# Side-chain replacements in a minibinder

The target was a bacterial thiamine pyrophosphate enzyme TPP-binding domain-containing protein.

Target sequence: MDKILEALSKGIEKSGIGRKRVCLVTDILYDPEVLETLKIDLFHTSRGRTIPFATGMKLANPKLKPVVIMGDMATLGGNHFVHACRRNMDLLVICANHFVYRRVEGESASGDYDTVSYSPYLLFENPLNIPHIARSCGSVYTARWTALHTDELTRSISHGLKKKGLSVIDVISPPAELLDFYYRHSEIRNGEDTIHTGIEEEKKIIVGEFLERERPTFIESYNRQLEEVLGDQFVKIEV

Starting binder sequence: MKELIKRAKEALEEFESDPDPDPLQESMIIFLIGFIKAYENGEYKAEASEEKLAELLKDFLDKYAKDYILYKKKLREQ

Computed backbone of the complex, before any changes:
Amino acid sequence: MDKILEALSKGIEKSGIGRKRVCLVTDILYDPEVLETLKIDLFHTSRGRTIPFATGMKLANPKLKPVVIMGDMATLGGNHFVHACRRNMDLLVICANHFVYRRVEGESASGDYDTVSYSPYLLFENPLNIPHIARSCGSVYTARWTALHTDELTRSISHGLKKKGLSVIDVISPPAELLDFYYRHSEIRNGEDTIHTGIEEEKKIIVGEFLERERPTFIESYNRQLEEVLGDQFVKIEV
Amino acid sequence: MKELIKRAKEALEEFESDPDPDPLQESMIIFLIGFIKAYENGEYKAEASEEKLAELLKDFLDKYAKDYILYKKKLREQ
């Protein structure tokens, strides 16, 4: 069972925004039967293309709330993430973060996508502090949870669906044998987005809600700038 | 849909001919390429109907691609 998809479904219901307003853009392969239970529009993209595709969706229909679920953000799509933050694009971005313990494994020789691929680069690299990067680049809501923090994740998703601007939720989703370890070695500290506590020998992964602020969204800036240059030829985008 | 794909390819040519590209323009290019590939090759698996896909592409072309292309051209003329 996919904990992130379950939390998304519950978060949509809790938010009250209506499933017709939500579209999911993901580069993760899910079981089609699970996807049908969401009862929302879904678009599957090439890896690393989720955020620019969701950006186009938002521009095409400003009443939509695009939700991105992406894996391997550090590997394939980091520049698009940075620019979406800089624009304060009105999206909810959920990172399915496999976190630090990725092994070097390729796709199967048959090209079967059911085999979990691990990035070969994570053995030599520190994990990215995705909420901290998002904060630094201009997002308005950031959080981190493990996949076992289901109630907290559901509430963060519900909040992000209602928030105007770029919300980023980093979900620690290691291989199943490590998930319980990360959950037990996590500590909720709202407002602090460092990856670990700095206390003594007992380091715990910090989870919680870290950033909450208000900033103009991309559409507001876009309307102002294009109206200034195009004048009467421009029809403002209604939000 | 054939006419919308033709319009999307024309918009792509306009964006790609811009001598001063920007990151938003790159997102628009990637979005347009994704829709064209989904239609021609079935590379994207959309759960939405083909009618919903066409509506989204039409709205993007009518609302954003046209205005942003014009905007970029006017900035270059200043």

All structures and changes in binding described here were computed predictions, not laboratory measurements.

## 1. Asp67→Pro

Against the target, the Asp67→Pro variant was predicted to perform worse than the starting design, which remained the current lead. In binder helix 3, both residues lay against target Phe234. Proline lacks a backbone amide hydrogen and may have strained the helix here.

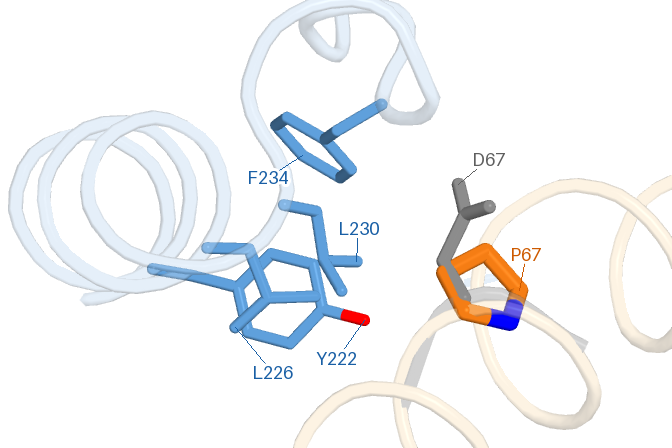
Asp67→Pro, with the old side chain gray, the new one orange, and target Tyr222, Leu226, Leu230 and Phe234 blue. Dashes in these pictures mark polar contacts in a single prediction; only those that persist from model to model count as bonds in the text.

## 2. Met28→Leu

For the Met28→Leu variant, the predicted strength of binding held about steady, and methionine was kept. Either side chain, in binder helix 2, only grazed target Leu59, so exchanging one nonpolar group for another probably mattered little.

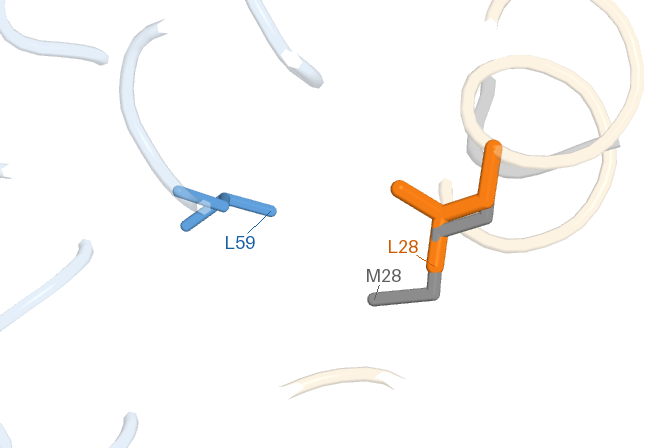
Met28→Leu beside target Leu59.

## 3. Leu24→Trp

Predicted affinity went down with Leu24→Trp, and the replacement was dropped. Leucine in binder helix 2 rested on target Arg87 and Phe218; tryptophan kept both and reached target Leu59. However, binder Ser27 lost target Pro52, and binder Tyr68 lost target Tyr222. The bulky indole may have gained its contact by displacing neighbours.

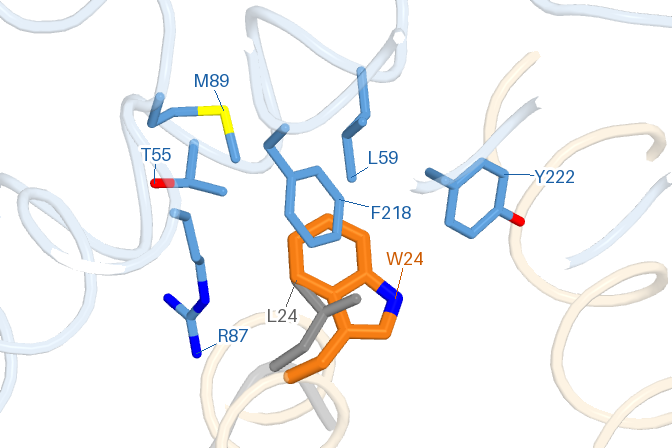
Leu24→Trp among target Leu59, Arg87, Phe218 and Tyr222.

## 4. Lys52→Arg

The Lys52→Arg variant was modelled as on par with the current lead and was not adopted. Lysine in binder helix 3 scarcely reached target Asp41, whereas arginine formed a salt bridge with it and a hydrogen bond to the backbone of target Lys20. Such polar bonds compete with water, which may explain the lack of benefit.

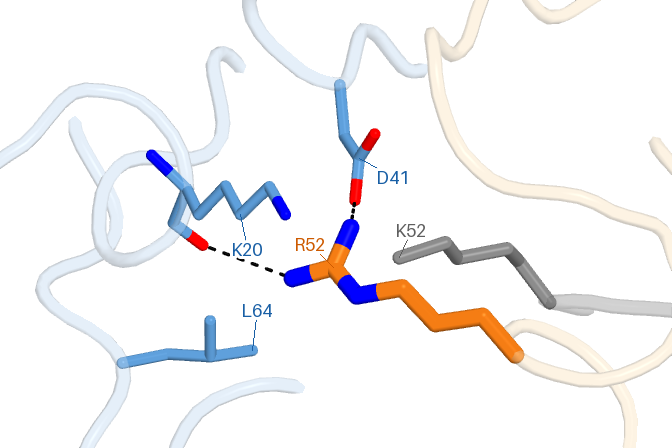
Lys52→Arg with target Lys20, Asp41 and Leu64.

## 5. Tyr71→Phe

With Tyr71→Phe, the predicted strength of binding grew, and this variant became the current lead. The ring in binder helix 3 still lay against target Gln225, Leu226, Val229 and Leu230, but the hydrogen bond to Gln225 was gone. This largely nonpolar patch apparently preferred a ring without a hydroxyl. New contacts from binder Lys63 to target Ala60 and Ile237 may also have helped.

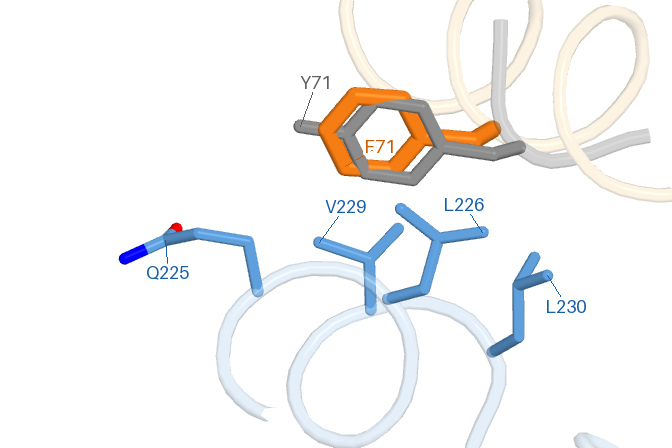
Tyr71→Phe against target Gln225, Leu226, Val229 and Leu230.

## 6. Phe31→Val

Computed affinity fell sharply with Phe31→Val, so phenylalanine stayed. From binder helix 2, its ring had covered target Phe53, Gly56 and Met57, while valine touched only Gly56. Hydrophobic character alone seemed insufficient: the side chain probably also needed the reach to span this surface.

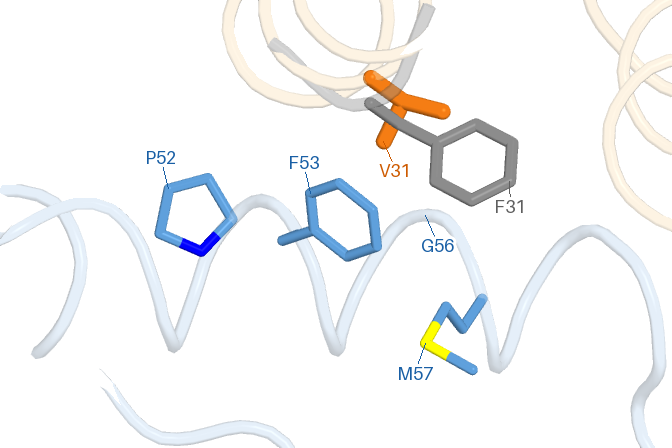
Phe31→Val with target Pro52, Phe53, Gly56 and Met57.

## 7. Phe60→Tyr

The Phe60→Tyr variant was predicted to perform far worse than the current lead and was discarded. Phenylalanine in binder helix 3 contacted target Leu59 and Ala60; tyrosine met Gly56 and Ala60 instead. Binder Lys63 also lost its hold on target Ala60 and Ile237. The added hydroxyl plausibly found neither room nor a bonding partner on this nonpolar stretch of helix.

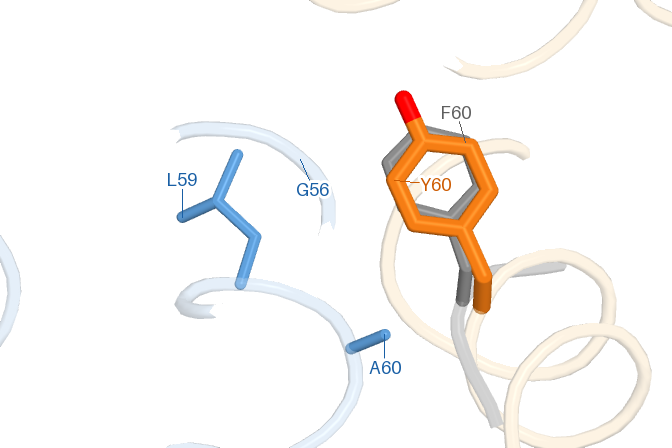
Phe60→Tyr beside target Gly56, Leu59 and Ala60.

## 8. Phe71→Val

For the Phe71→Val variant, the modelled strength of binding shrank, and phenylalanine was retained. Of the ring's four target partners, valine kept Leu226 and lost Gln225, Val229 and Leu230. Together with the tyrosine comparison, this suggested that binder position 71 was best served by a side chain both large and nonpolar.

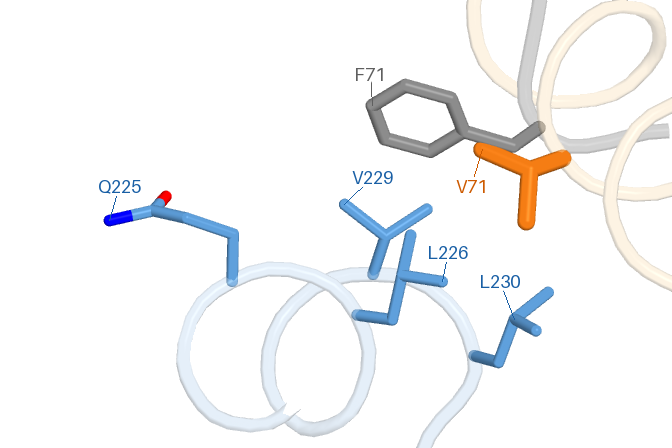
Phe71→Val with target Gln225, Leu226, Val229 and Leu230.

## 9. Glu47→Gln

Predicted affinity was essentially flat with Glu47→Gln, leaving the current lead in place. Both residues, in the binder's strand, formed a backbone-to-backbone hydrogen bond with target Leu42, and glutamine also leaned on that residue. The main chain supplied the bond, so the side chain's charge was probably dispensable.

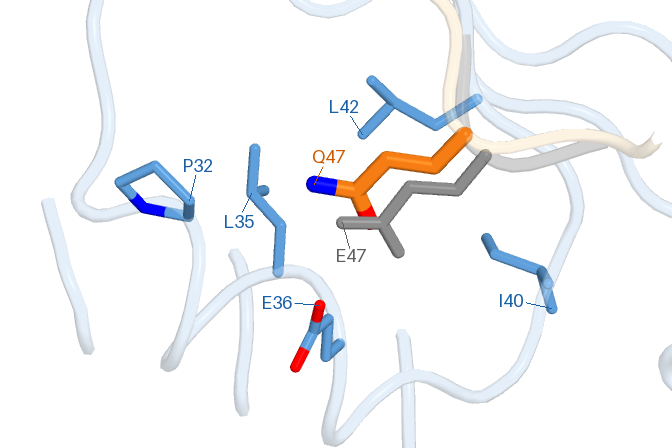
Glu47→Gln near target Leu35, Glu36, Ile40 and Leu42.

## 10. Ser27→Met

Against the target, the Ser27→Met variant was computed to fare worse than the current lead and was set aside. Methionine in binder helix 2 touched target Pro52 and Thr55, just as serine had. Meanwhile binder Met28, Ile30 and Phe31 lost contact with target Leu59, Arg49 and Met57, respectively. The longer chain may have disturbed the seating of the helix without finding new partners.

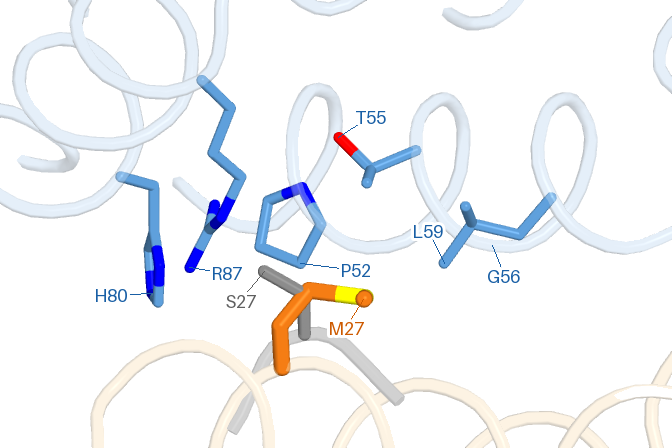
Ser27→Met among target Pro52, Thr55, His80 and Arg87.

## 11. Ala46→Phe

For the Ala46→Phe variant, the predicted strength of binding grew greatly, making it the current lead, with Phe71 retained. Alanine in the binder's strand had reached only target Phe43. Phenylalanine contacted both Phe43 on the target's strand and Phe53 on its helix. The ring probably filled spare space and joined the two in an aromatic cluster.

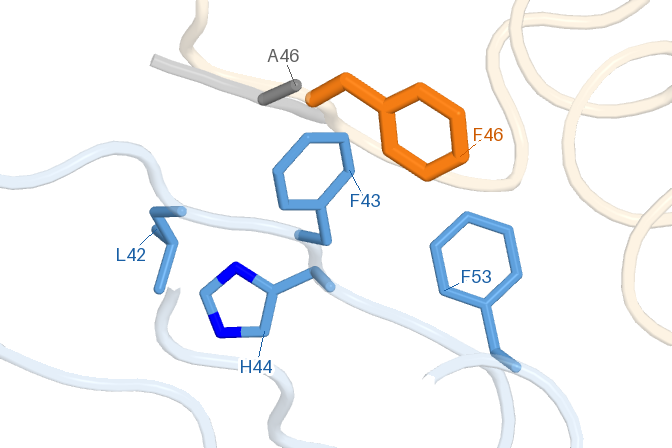
Ala46→Phe with target Leu42, Phe43, His44 and Phe53.

## 12. Ala48→Gly

Modelled affinity dropped steeply with Ala48→Gly, so alanine remained. In the binder loop following the strand, alanine had rested on target Asp41, whereas glycine made no lasting contact. Binder Tyr44 also left target Thr45 and Ser46, and binder Lys45 gained a backbone hydrogen bond with target Leu42. Losing the methyl group and freeing the backbone may have let the strand slip.

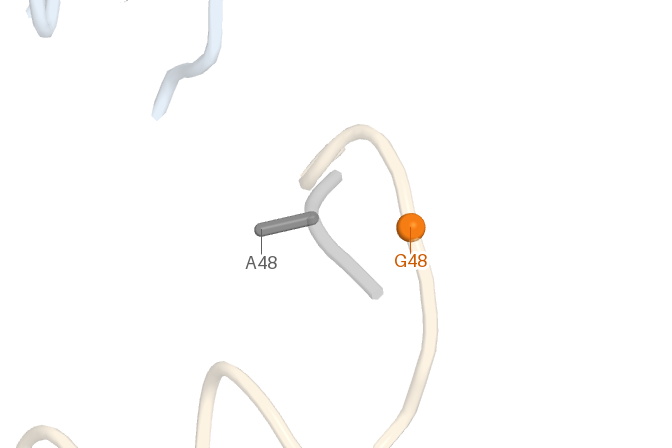
Ala48→Gly, with the old binder overlaid on the new pose and no target residue near enough to draw.

## 13. Ser27→His

The Ser27→His variant was predicted to perform on par with the current lead, and serine was kept. Histidine preserved the contacts with target Pro52 and Thr55 and added packing and hydrogen bonds with target His80 and Arg87. These may have offset a cost of extra bulk, a compensation that methionine had lacked.

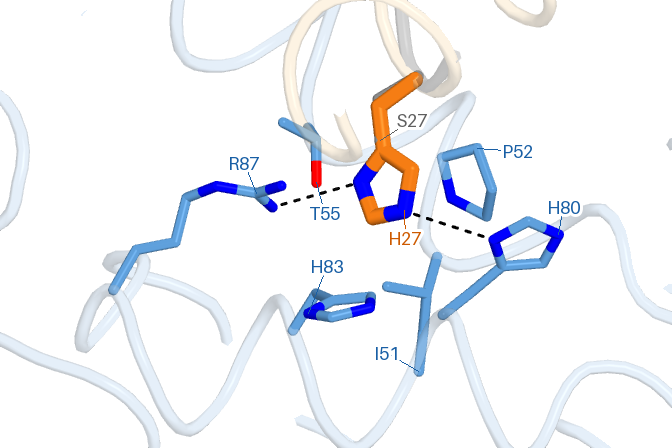
Ser27→His among target Pro52, Thr55, His80, His83 and Arg87.

## 14. Tyr64→Pro

With Tyr64→Pro, the computed strength of binding grew, and the replacement joined Phe46 and Phe71 in the current lead. Tyrosine in binder helix 3 had touched target Leu59, Tyr222 and Ile237; proline kept only Leu59. Elsewhere, binder Leu24 reached target Tyr222, and binder Tyr44 and Lys63 gained hydrogen bonds to the backbones of target Ser46 and Val235, respectively. Proline's own contacts did not explain the gain, though it may have let the helix settle differently.

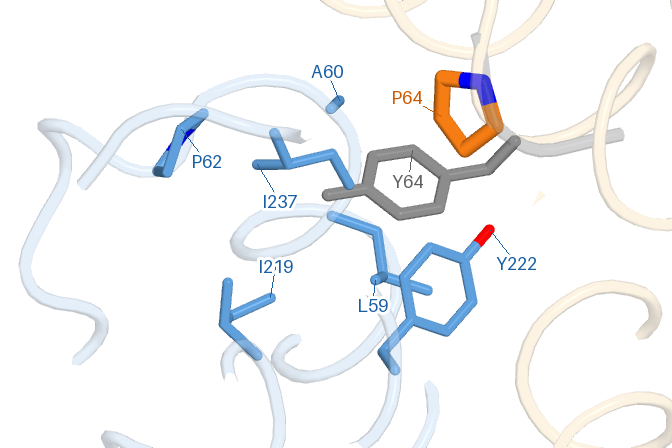
Tyr64→Pro with target Leu59, Ala60, Tyr222 and Ile237.

## 15. Glu47→Phe

Expected affinity stayed about level with Glu47→Phe, which was not carried forward. Phenylalanine kept the backbone hydrogen bond and packing with target Leu42 and added target Leu35, while binder Tyr44 lost its bond to the backbone of target Ser46. Charged, neutral polar and aromatic residues thus fared alike here, again pointing to the backbone as the main contributor.

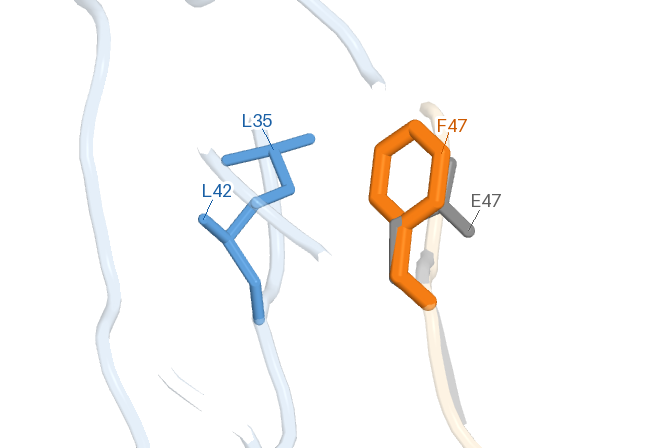
Glu47→Phe beside target Leu35 and Leu42.

## What the target wanted from a binder

The best design overall was variant 14, which combined Ala46→Phe, Tyr64→Pro and Tyr71→Phe. It was predicted to bind far better than the starting design, and its interface was modelled with confidence.

Final binder sequence: MKELIKRAKEALEEFESDPDPDPLQESMIIFLIGFIKAYENGEYKFEASEEKLAELLKDFLDKPAKDYILFKKKLREQ

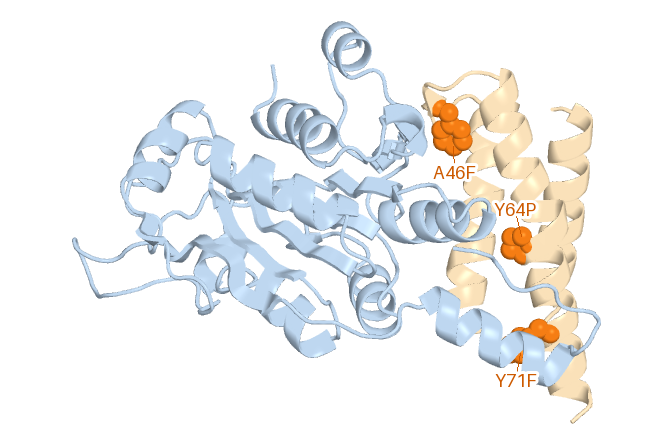
The final complex, with the target pale blue, the binder pale orange, and side chains that differ from the start as orange spheres.

The predictions favored an interface carried by large nonpolar rings. Binder Phe31 covered target Phe53, Gly56 and Met57, and binder Phe46 bridged target Phe43 and Phe53. Binder Phe60 sat over target Gly56 and Ala60, and binder Phe71 lay on target Leu226, Val229 and Leu230.

Around these rings, the predictions favored a binder strand paired with target Leu42 and His44, followed by alanine at binder position 48. Leucine suited binder position 24, serine or histidine suited 27, and proline suited 64. Binder positions 28, 47 and 52 tolerated the replacements tried, but extra contacts brought no clear gain.

The binder replacements to avoid, according to the predictions, were valine at 31 or 71, a ring hydroxyl at 60 or 71, tryptophan at 24, methionine at 27, glycine at 48 and proline at 67.